How does an antibody grip a surface where greasy side chains lie among acidic ones? Covering a leucine pays off by displacing water, but covering a carboxylate is costly unless the binder supplies a polar partner. That is the problem posed by this site on a bacterial NadR/Ttd14 AAA domain-containing protein.

Target sequence: MAGNLKVGVVGACGTGKSELVTRLKKRGIDAHHIAQEHSYTPHMWQIVTNPDILIYLKVSFNVSLERKNFNLTFDEFNEQLQRLRHAEAHADLIINTDSLTPDEVFEDVMTSLLEI

Starting antibody Fv: VH: QVQLVQSGAEVKKPGASVKVSCKASGYSAILSVVSWVRQAPGQGIEWMGWIIFNPVITNYAQKVQGRVTMTTDRSTSTAYMDLRSLRSDDTAVYYCARLFRFKDPSGRIKTSKYVWGQGTTVTVSS VL: DVVMTQSPLSLPVTLGQPASISCRSSQSLLLGSGTNSLNWFQQRPGQSPRRLIYKASNRASGVPDRFSGSGSGTDFTLKISRVEAEDVGFYYCMQLLHGKMTFGGGTKVEIK

Predicted starting complex, target first:
């Protein structure tokens, strides 16, 4: 018997992880927002969730600042990226969110899930 | 090895319904997408809709919206397409296609395979 | 609605020669991930379709390397580098933006 697909979502601040997870959950998908960008354990996403599909949302520093009211320094942003390196290397889907709305990100994910 | 086996040919009168089955043998994927298409005689491929197992999410082509229901039976690994209020232009070969996903020992999805059923001829005539 | 247009509709080819099939979409198929939602299927006479190419350029498992896909955005091409007798049949492109599958009208490949 097949189980539910577990989807994990990681990314730096300002990528819209929570918005994507909310939309996936509304469709009944077992989606998890994973705060890997705040973890000193590089593979925390695997320990706590171990998703079947890992989605990595990307954002540039300048766009992150625009979305997060400029509370994030460049060094803090780069620290988040370092904490995400293991997840990035294992991601099944990487989406650059700089020029995408939350709905467009969701559509990209749904399309990819139908193809891979 | 995975296979999709569809139910046998059907002859129906206009206004009737048909329910085509599509049974998977072998490994069941965690998330399984089953797509349904049809091909009228001498014509190209027309999409009917798709269904995702676990969770169940459906999306139907506009042309058949309201007349089609896609369901699954997880205990038998079988997908169903029920088309109601049949018309002569519903005469076609109906195919299911399914994306299978396979986990490696680490529990990560490493491969997928897109498999088609053998087709089910549905003839609608008075 | 996304409209998929294939050309040519009929493609007579000589054995051992290359073949090229074009697919054009009315909307860009490029996703935020940098991939294109464009698939190619082959349907041999009397058989079910099979997938040759996904994401515009990735060969599906078990597909010979004489098949290749290219293109991005709205214009896509399927190439057969050296046509073999077993390549006779219909070829369809397909996209699935917005969760709606749209197939091209098909291209019949036949040996002349």
């Amino acid at each position: 018997m097949a189980g539910n697909l577990k989807v994990g979502v990681v990314g730096a601040c300002g990528t819209g992880k929570s918005e994507l997870v909310t939309r996936l959950k509304k469709r009944g998908i077992d989606a998890h927002h994973i705060a890997q960008e705040h973890s000193y354990t590089p593979h925390m996403w695997q320990i706590v969730t171990n998703p079947d599909i890992l989605i990595y949302l990307k954002v540039s520093f300048n766009v992150s600042l625009e979305r997060k009211n400029f509370n994030l320094t460049f060094d803090e942003f780069n620290e988040q990226l370092q904490r995400l390196r293991h997840a990035e290397a294992h991601a099944d889907l990487i989406i650059n969110t700089d020029s995408l709305t939350p709905d467009e990100v969701f559509e990209d994910v749904m399309t990819s899930l139908l193809e891979i | 090895q995975v296979q999709l086996v569809q139910s046998g040919a059907e002859v129906k009168k206009p206004g009737a319904s048909v329910k085509v089955s599509c049974k998977a043998s072998g490994y069941s994927a965690i998330l399984s997408v089953v797509s349904w298409v049809r091909q009228a005689p001498g014509q190209g491929i027309e999409w009917m809709g798709w269904i995702i197992f676990n969770p169940v999410i459906t999306n139907y082509a506009q042309k058949v919206q309201g007349r089609v229901t896609m369901t699954t039976d997880r205990s038998t690994s079988t997908a169903y397409m029920d088309l109601r209020s049949l018309r002569s232009d519903d005469t076609a070969v109906y195919y299911c296609a399914r994306l299978f996903r396979f986990k490696d020992p680490s529990g990560r999805i490493k491969t997928s395979k897109y498999v088609w059923g053998q087709g089910t001829t549905v003839t609608v005539s008075s | 609605d996304v409209v998929m247009t294939q050309s040519p509709l009929s493609l007579p080819v000589t054995l051992g020669q290359p073949a090229s099939i074009s697919c054009r979409s009315s909307q860009s198929l490029l996703l935020g991930s940098g991939t294109n939602s464009l698939n190619w299927f082959q349907q041999r006479p009397g058989q079910s379709p099979r997938r040759l190419i996904y994401k515009a350029s990735n060969r599906a498992s078990g597909v010979p390397d004489r098949f290749s896909g290219s293109g991005s955005g709205t214009d896509f091409t399927l190439k057969i580098s050296r046509v073999e007798a077993e390549d006779v049949g219909f070829y369809y492109c397909m996209q699935l933006l917005h969760g709606k599958m749209t197939f091209g009208g098909g291209t019949k490949v036949e040996i002349k």

Every structure and outcome here comes from computer prediction, with no laboratory measurement behind it. Numbering is sequential along each chain. Antibody residues are marked VH or VL, and all others belong to the target. Each design modifies the running best, initially the starting Fv, and its replacements carry forward only if it does better.

## Design 1: two serines

Problem: What do VH S106V in CDR-H3 and VL S33T in CDR-L1 do?

Solution: Predicted affinity increases, and both carry forward. VL Ser33 only skims Leu93, Ile94 and Ile95, whereas threonine rests against Ile95, plausibly helped by its extra methyl group. VH Val106 grazes Asn50 just as serine does. Either replacement could be contributing.

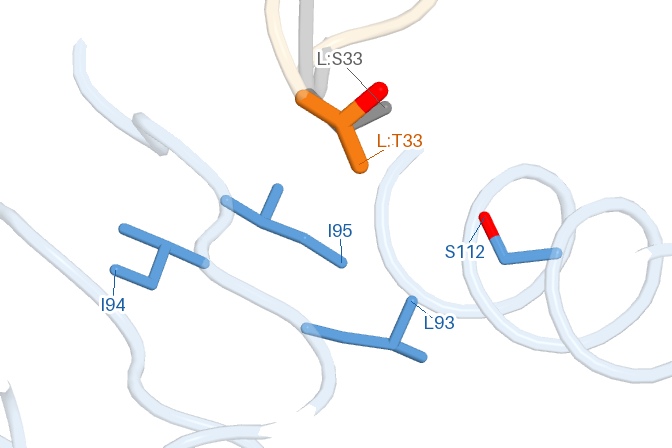
VL S33T near Leu93, Ile94, Ile95 and Ser112, with the old side chain gray, the new one orange and target residues blue. Dashes in these pictures mark polar contacts in a single prediction; the text follows the consensus of the predictions, so the two can differ.

## Design 2: a ring and an amide

Problem: How does the Fv respond to VH L31F in CDR-H1 with VH D104N in CDR-H3?

Solution: The modelled interface improves, giving a new running best. VH Leu31 has no lasting contact in the preceding model, but phenylalanine reaches Leu5 and Leu113, natural partners for a nonpolar ring. VH 104 stays off the target, though losing its negative charge may help near an acidic surface. VH Lys110 also gains a salt bridge to Asp92 and a hydrogen bond to the Asp52 backbone.

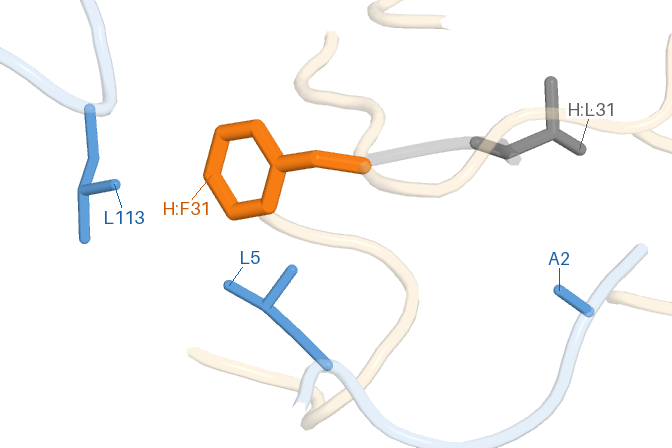
VH L31F with target Ala2, Leu5 and Leu113.

## Design 3: valine and proline

Problem: What follows from VH V33N in CDR-H1 and VH P55Y in CDR-H2?

Solution: Predicted affinity decreases. VH Pro55 lies against Gly28 and Ile29, while tyrosine finds no stable partner. VH Asn33 still meets Leu114, but an amide is probably a poorer match for leucine than valine is.

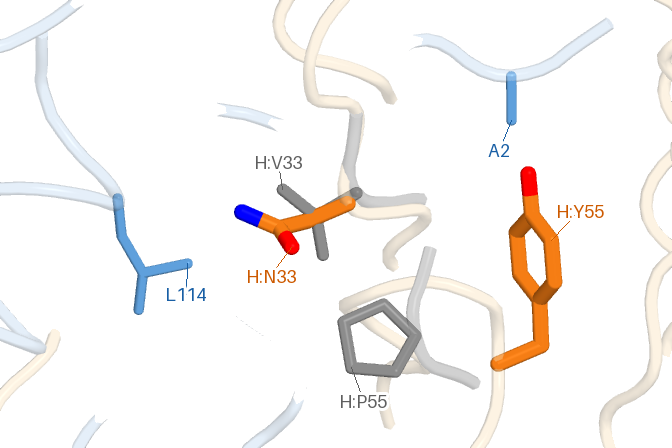
VH P55Y and V33N near Ala2 and Leu114, with the old binder laid onto the new pose.

## Design 4: positive charges

Problem: Do VH F31K and VL L31R, in the first CDR of each chain, suit this site?

Solution: The modelled interface deteriorates sharply. VH Lys31 forms a salt bridge with Asp52 but gives up phenylalanine's contact with Leu113. VL Arg31 replaces a leucine lying against Asp108 and Thr111, and bridges to Asp108 and Glu115. These ion pairs apparently cannot repay the cost of shedding water, along with the backbone hydrogen bonds that CDR-H3 loses.

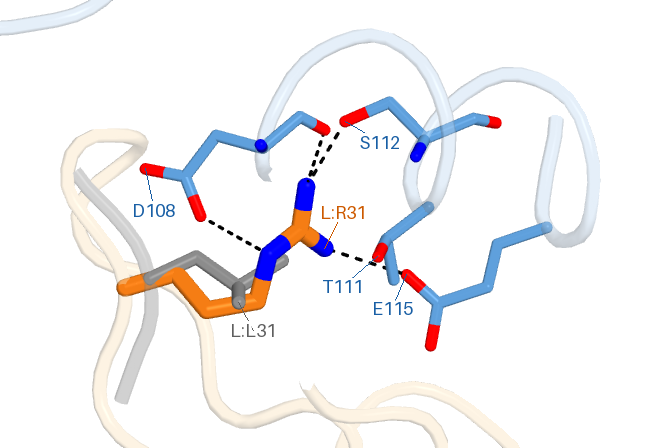
VL L31R with target Asp108, Thr111, Ser112 and Glu115.

## Design 5: histidine and arginine

Problem: What about VH F31H together with VH K110R in CDR-H3?

Solution: Predicted affinity decreases. The smaller, more polar histidine keeps Leu5 but lets go of Leu113. VH Arg110 holds none of lysine's contacts with Asp52, Ile53 and Asp92, suggesting that shape matters here as well as charge.

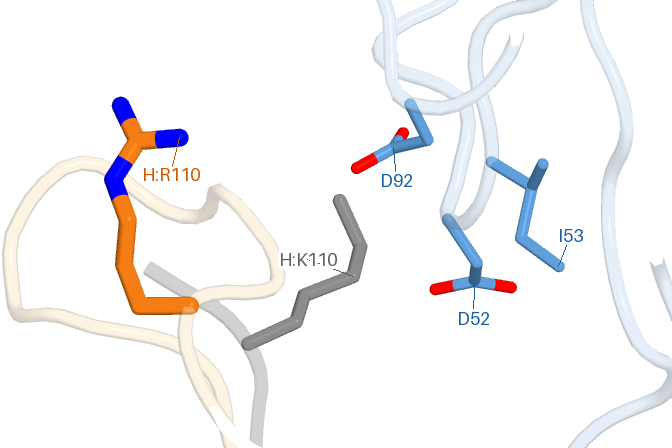
VH K110R with target Asp52, Ile53 and Asp92.

## Design 6: CDR-L2 and CDR-L3

Problem: How does VL K55F fare alongside VL L97A?

Solution: There is a large decrease in predicted affinity. VL Lys55 only brushes Glu115, while phenylalanine presses against Glu115 and Ile116, perhaps covering the carboxylate without compensating its charge. VL 97 remains marginal to Thr111. Farther off, VH Lys110 loses its bonds to Asp52 and Asp92.

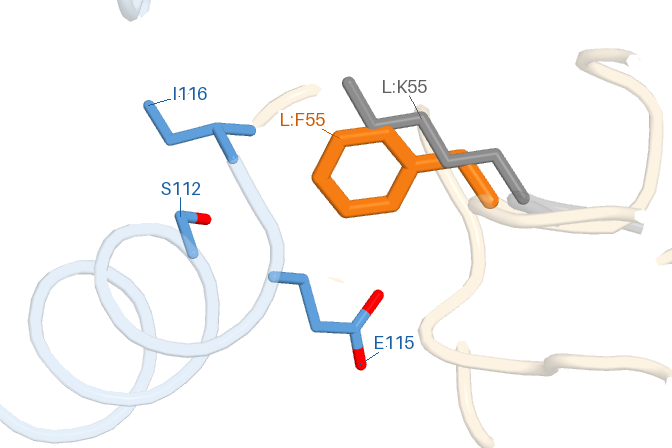
VL K55F with target Ser112, Glu115 and Ile116.

## Design 7: resizing CDR-L1 side chains

Problem: What happens with VL L31Y and VL S37G?

Solution: The modelled interface deteriorates greatly. Tyrosine adds Ser112 to leucine's contacts with Asp108 and Thr111, but glycine lacks the hydroxyl through which VL Ser37 bonds to Glu115. That loss may contribute, as may VH Lys110 again releasing Asp52 and Asp92.

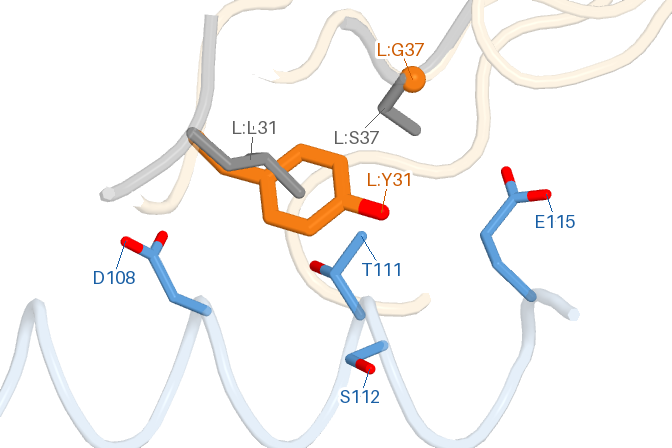
VL L31Y and S37G with target Asp108, Thr111, Ser112 and Glu115.

## Design 8: the third CDRs

Problem: What is the effect of VH R101Y and VL G99M?

Solution: Predicted affinity increases, and this becomes the running best. VH Arg101 hydrogen-bonds to the Glu115 backbone; tyrosine instead lies against Ile53, Asp92 and Ile116 and hydrogen-bonds to Asp92. VL Gly99 hardly reaches the target, whereas methionine meets Met110 and Leu114 while its backbone bonds to Thr111. Together they seem to outweigh the lost salt bridge between VH Lys103 and Asp52.

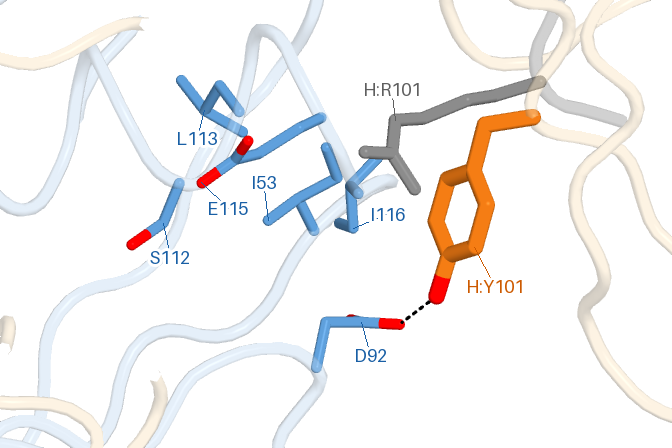
VH R101Y with target Ile53, Asp92, Ser112, Leu113, Glu115 and Ile116.

## Design 9: neighbouring leucines

Problem: What do VL L96I and VL L97F bring to CDR-L3?

Solution: Predicted affinity is essentially unchanged, so the running best stands. Isoleucine keeps leucine's contacts with Leu114 and Glu115, and lies against Thr111 without the earlier backbone hydrogen bond. VL 97 goes from grazing Thr111 to no consistent contact, so it probably has little to lose.

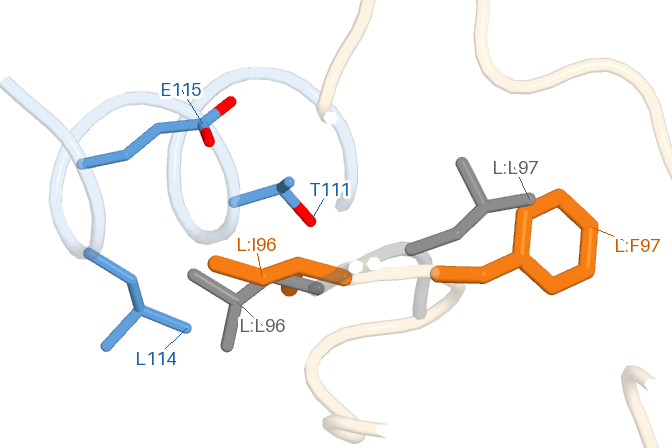
VL L96I and L97F with target Thr111, Leu114 and Glu115.

## Design 10: polar exchanges

Problem: How do VL T33S and VL S37N compare with the running best?

Solution: The modelled interface deteriorates. VL Asn37 preserves the hydrogen bond to Glu115 and adds contact with Thr111, so that bond alone seems insufficient. VL 33 is peripheral with either side chain, and the contacts leave the decline largely unexplained.

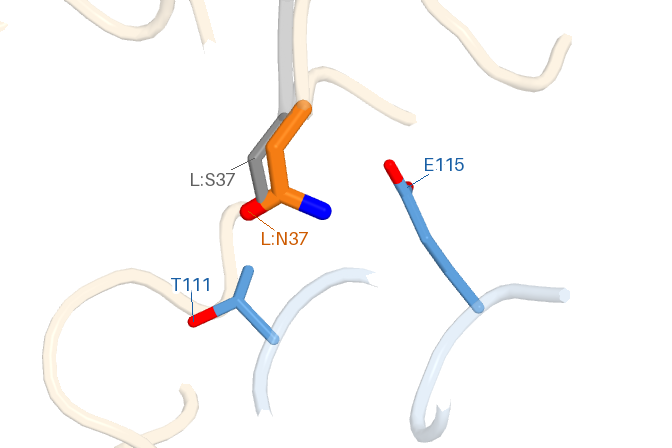
VL S37N with target Thr111 and Glu115.

## Design 11: tryptophan and glutamine

Problem: What comes of VH A29W in CDR-H1 with VL S37Q?

Solution: Predicted affinity decreases. Glutamine, perhaps too long, meets Thr111 and misses serine's bond to Glu115. VH Ala29 grazes Met1, but tryptophan gains no foothold. VH Tyr101 also loses its hydrogen bond to Asp92.

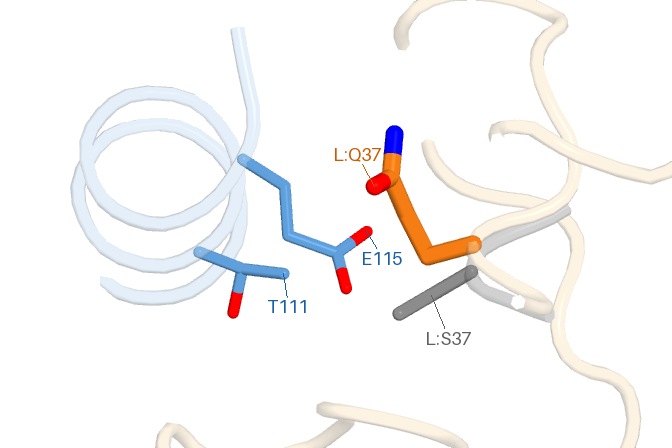
VL S37Q with target Thr111 and Glu115.

## Design 12: aliphatic side chains

Problem: What if the replacements are VH A29L and VH Y101I?

Solution: The modelled interface deteriorates. VH Leu29 merely skims Met1 and Ala2. Isoleucine retains Ile116 but loses tyrosine's contacts with Ile53 and Asp92, suggesting that the ring's reach and its hydroxyl matter.

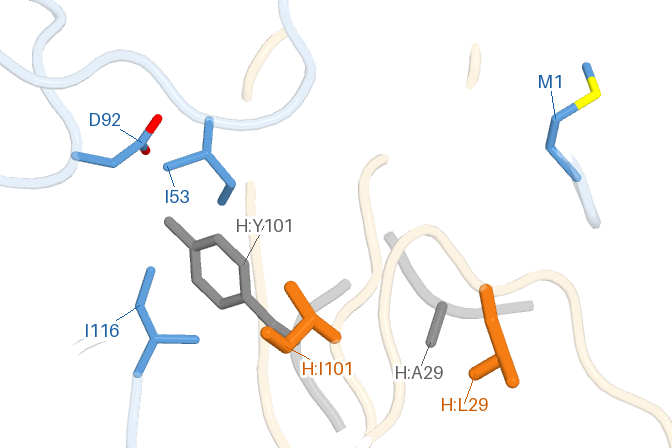
VH Y101I and A29L with target Met1, Ile53, Asp92 and Ile116.

## Design 13: leucine and glutamate

Problem: Where do VH V33L and VH K110E lead?

Solution: Predicted affinity decreases steeply. Leucine still meets Leu114, although VH Ile52 no longer does. Glutamate loses lysine's bonds to Asp52 and Asp92, and repulsion from these acids is a likely contributor.

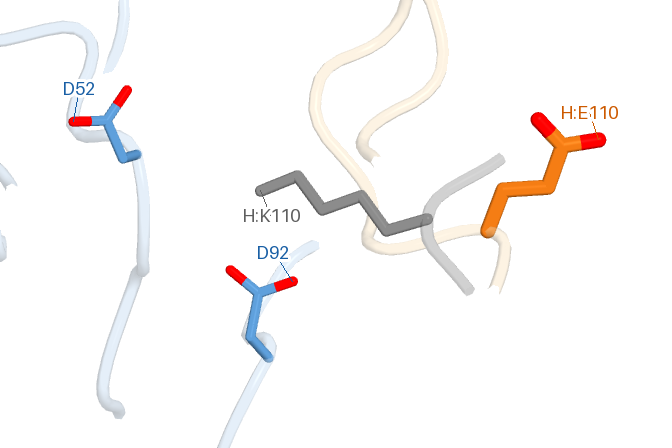
VH K110E with target Asp52 and Asp92.

## Design 14: bulk in CDR-H1

Problem: How does the site receive VH I30R and VH V33Y?

Solution: The modelled interface deteriorates markedly, and the pose shifts. VH 30 exchanges isoleucine's contact with Asp52 for arginine's with Gly3. Tyrosine loses valine's hold on Leu114, possibly because it is too large to fit there.

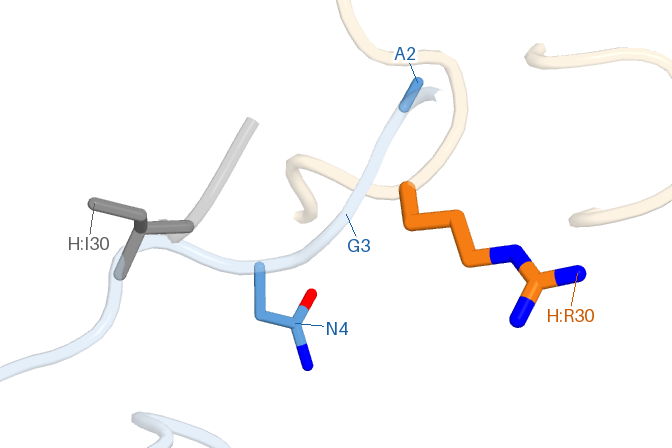
VH I30R near Ala2, Gly3 and Asn4, with the old binder laid onto the new pose.

## Design 15: glycine and isoleucine

Problem: What results from VH A29G with VL L96I?

Solution: Predicted affinity decreases. Isoleucine keeps leucine's contacts, including the backbone bond to Thr111, while glycine loses alanine's faint touch on Met1. Since VL L96I is tolerated in design 9, added flexibility from glycine is a possible cause, though it is not tested alone.

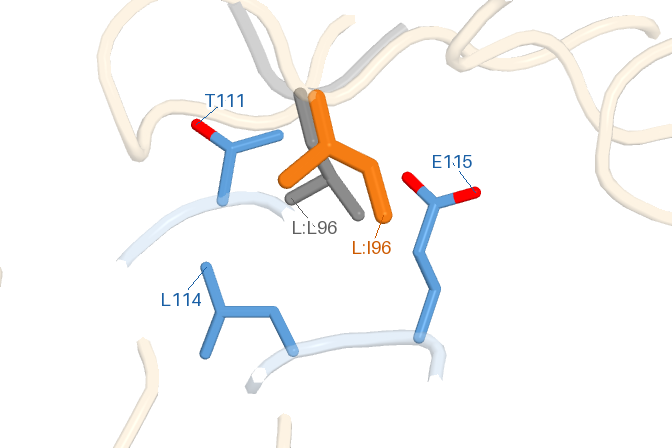
VL L96I with target Thr111, Leu114 and Glu115.

## Design 16: valine and tyrosine

Problem: What do VL T33V and VL S37Y do to CDR-L1?

Solution: The modelled interface deteriorates. Valine settles against Ile95, which threonine only brushes in the running best. Tyrosine lies against Glu115 but hydrogen-bonds to Ser112 instead. Across all the variants at VL 37, serine's combination of small size and a hydroxyl appears hard to replace.

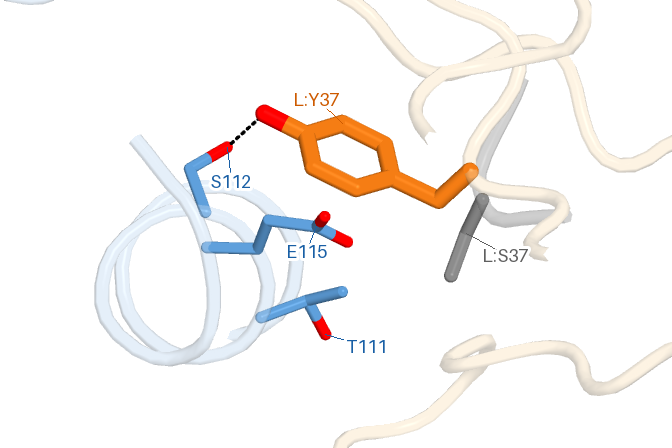
VL S37Y with target Thr111, Ser112 and Glu115.

## What this target wants

Design 8 is the overall best, with a confidently modelled interface and far higher predicted affinity than the start. It carries VH L31F, R101Y, D104N and S106V, plus VL S33T and G99M.

Final sequence: VH: QVQLVQSGAEVKKPGASVKVSCKASGYSAIFSVVSWVRQAPGQGIEWMGWIIFNPVITNYAQKVQGRVTMTTDRSTSTAYMDLRSLRSDDTAVYYCARLFYFKNPVGRIKTSKYVWGQGTTVTVSS VL: DVVMTQSPLSLPVTLGQPASISCRSSQSLLLGTGTNSLNWFQQRPGQSPRRLIYKASNRASGVPDRFSGSGSGTDFTLKISRVEAEDVGFYYCMQLLHMKMTFGGGTKVEIK

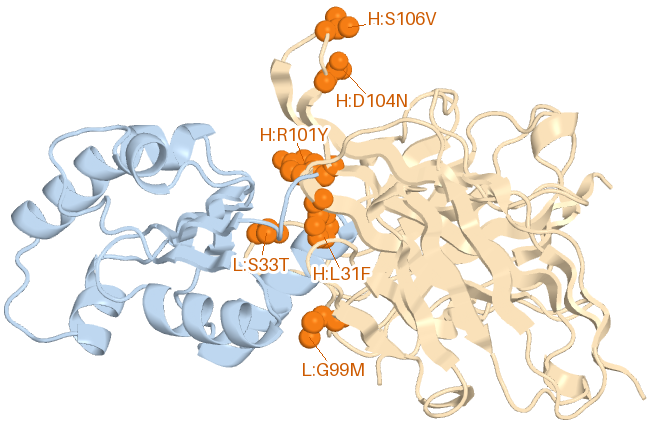
The whole final complex, with the target pale blue, the binder pale orange and side chains that differ from the start as orange spheres.

Because replacements come in pairs, individual preferences remain inferences. The predictions favor nonpolar cover for the target's leucines: VH Phe31 against Leu5 and Leu113, and compact VH Val33 around Leu114 together with VH Trp50, VH Ile52, VL Met99 and an aliphatic residue at VL 96. VH Pro55 suits Gly28 and Ile29, and VL Leu31 suits its place beside Asp108 and Thr111.

For the acids, the predictions favor well-placed partners: VH Tyr101 and VH Lys110 at Asp92, and VL Ser37 at Glu115. They disfavor designs that put charge at position 31 of either chain, enlarge VH 33 or make it polar, or replace VH Lys110 or VL Ser37. Extra salt bridges or contacts are no guarantee of a better modelled interface, especially when existing ones are lost along the way.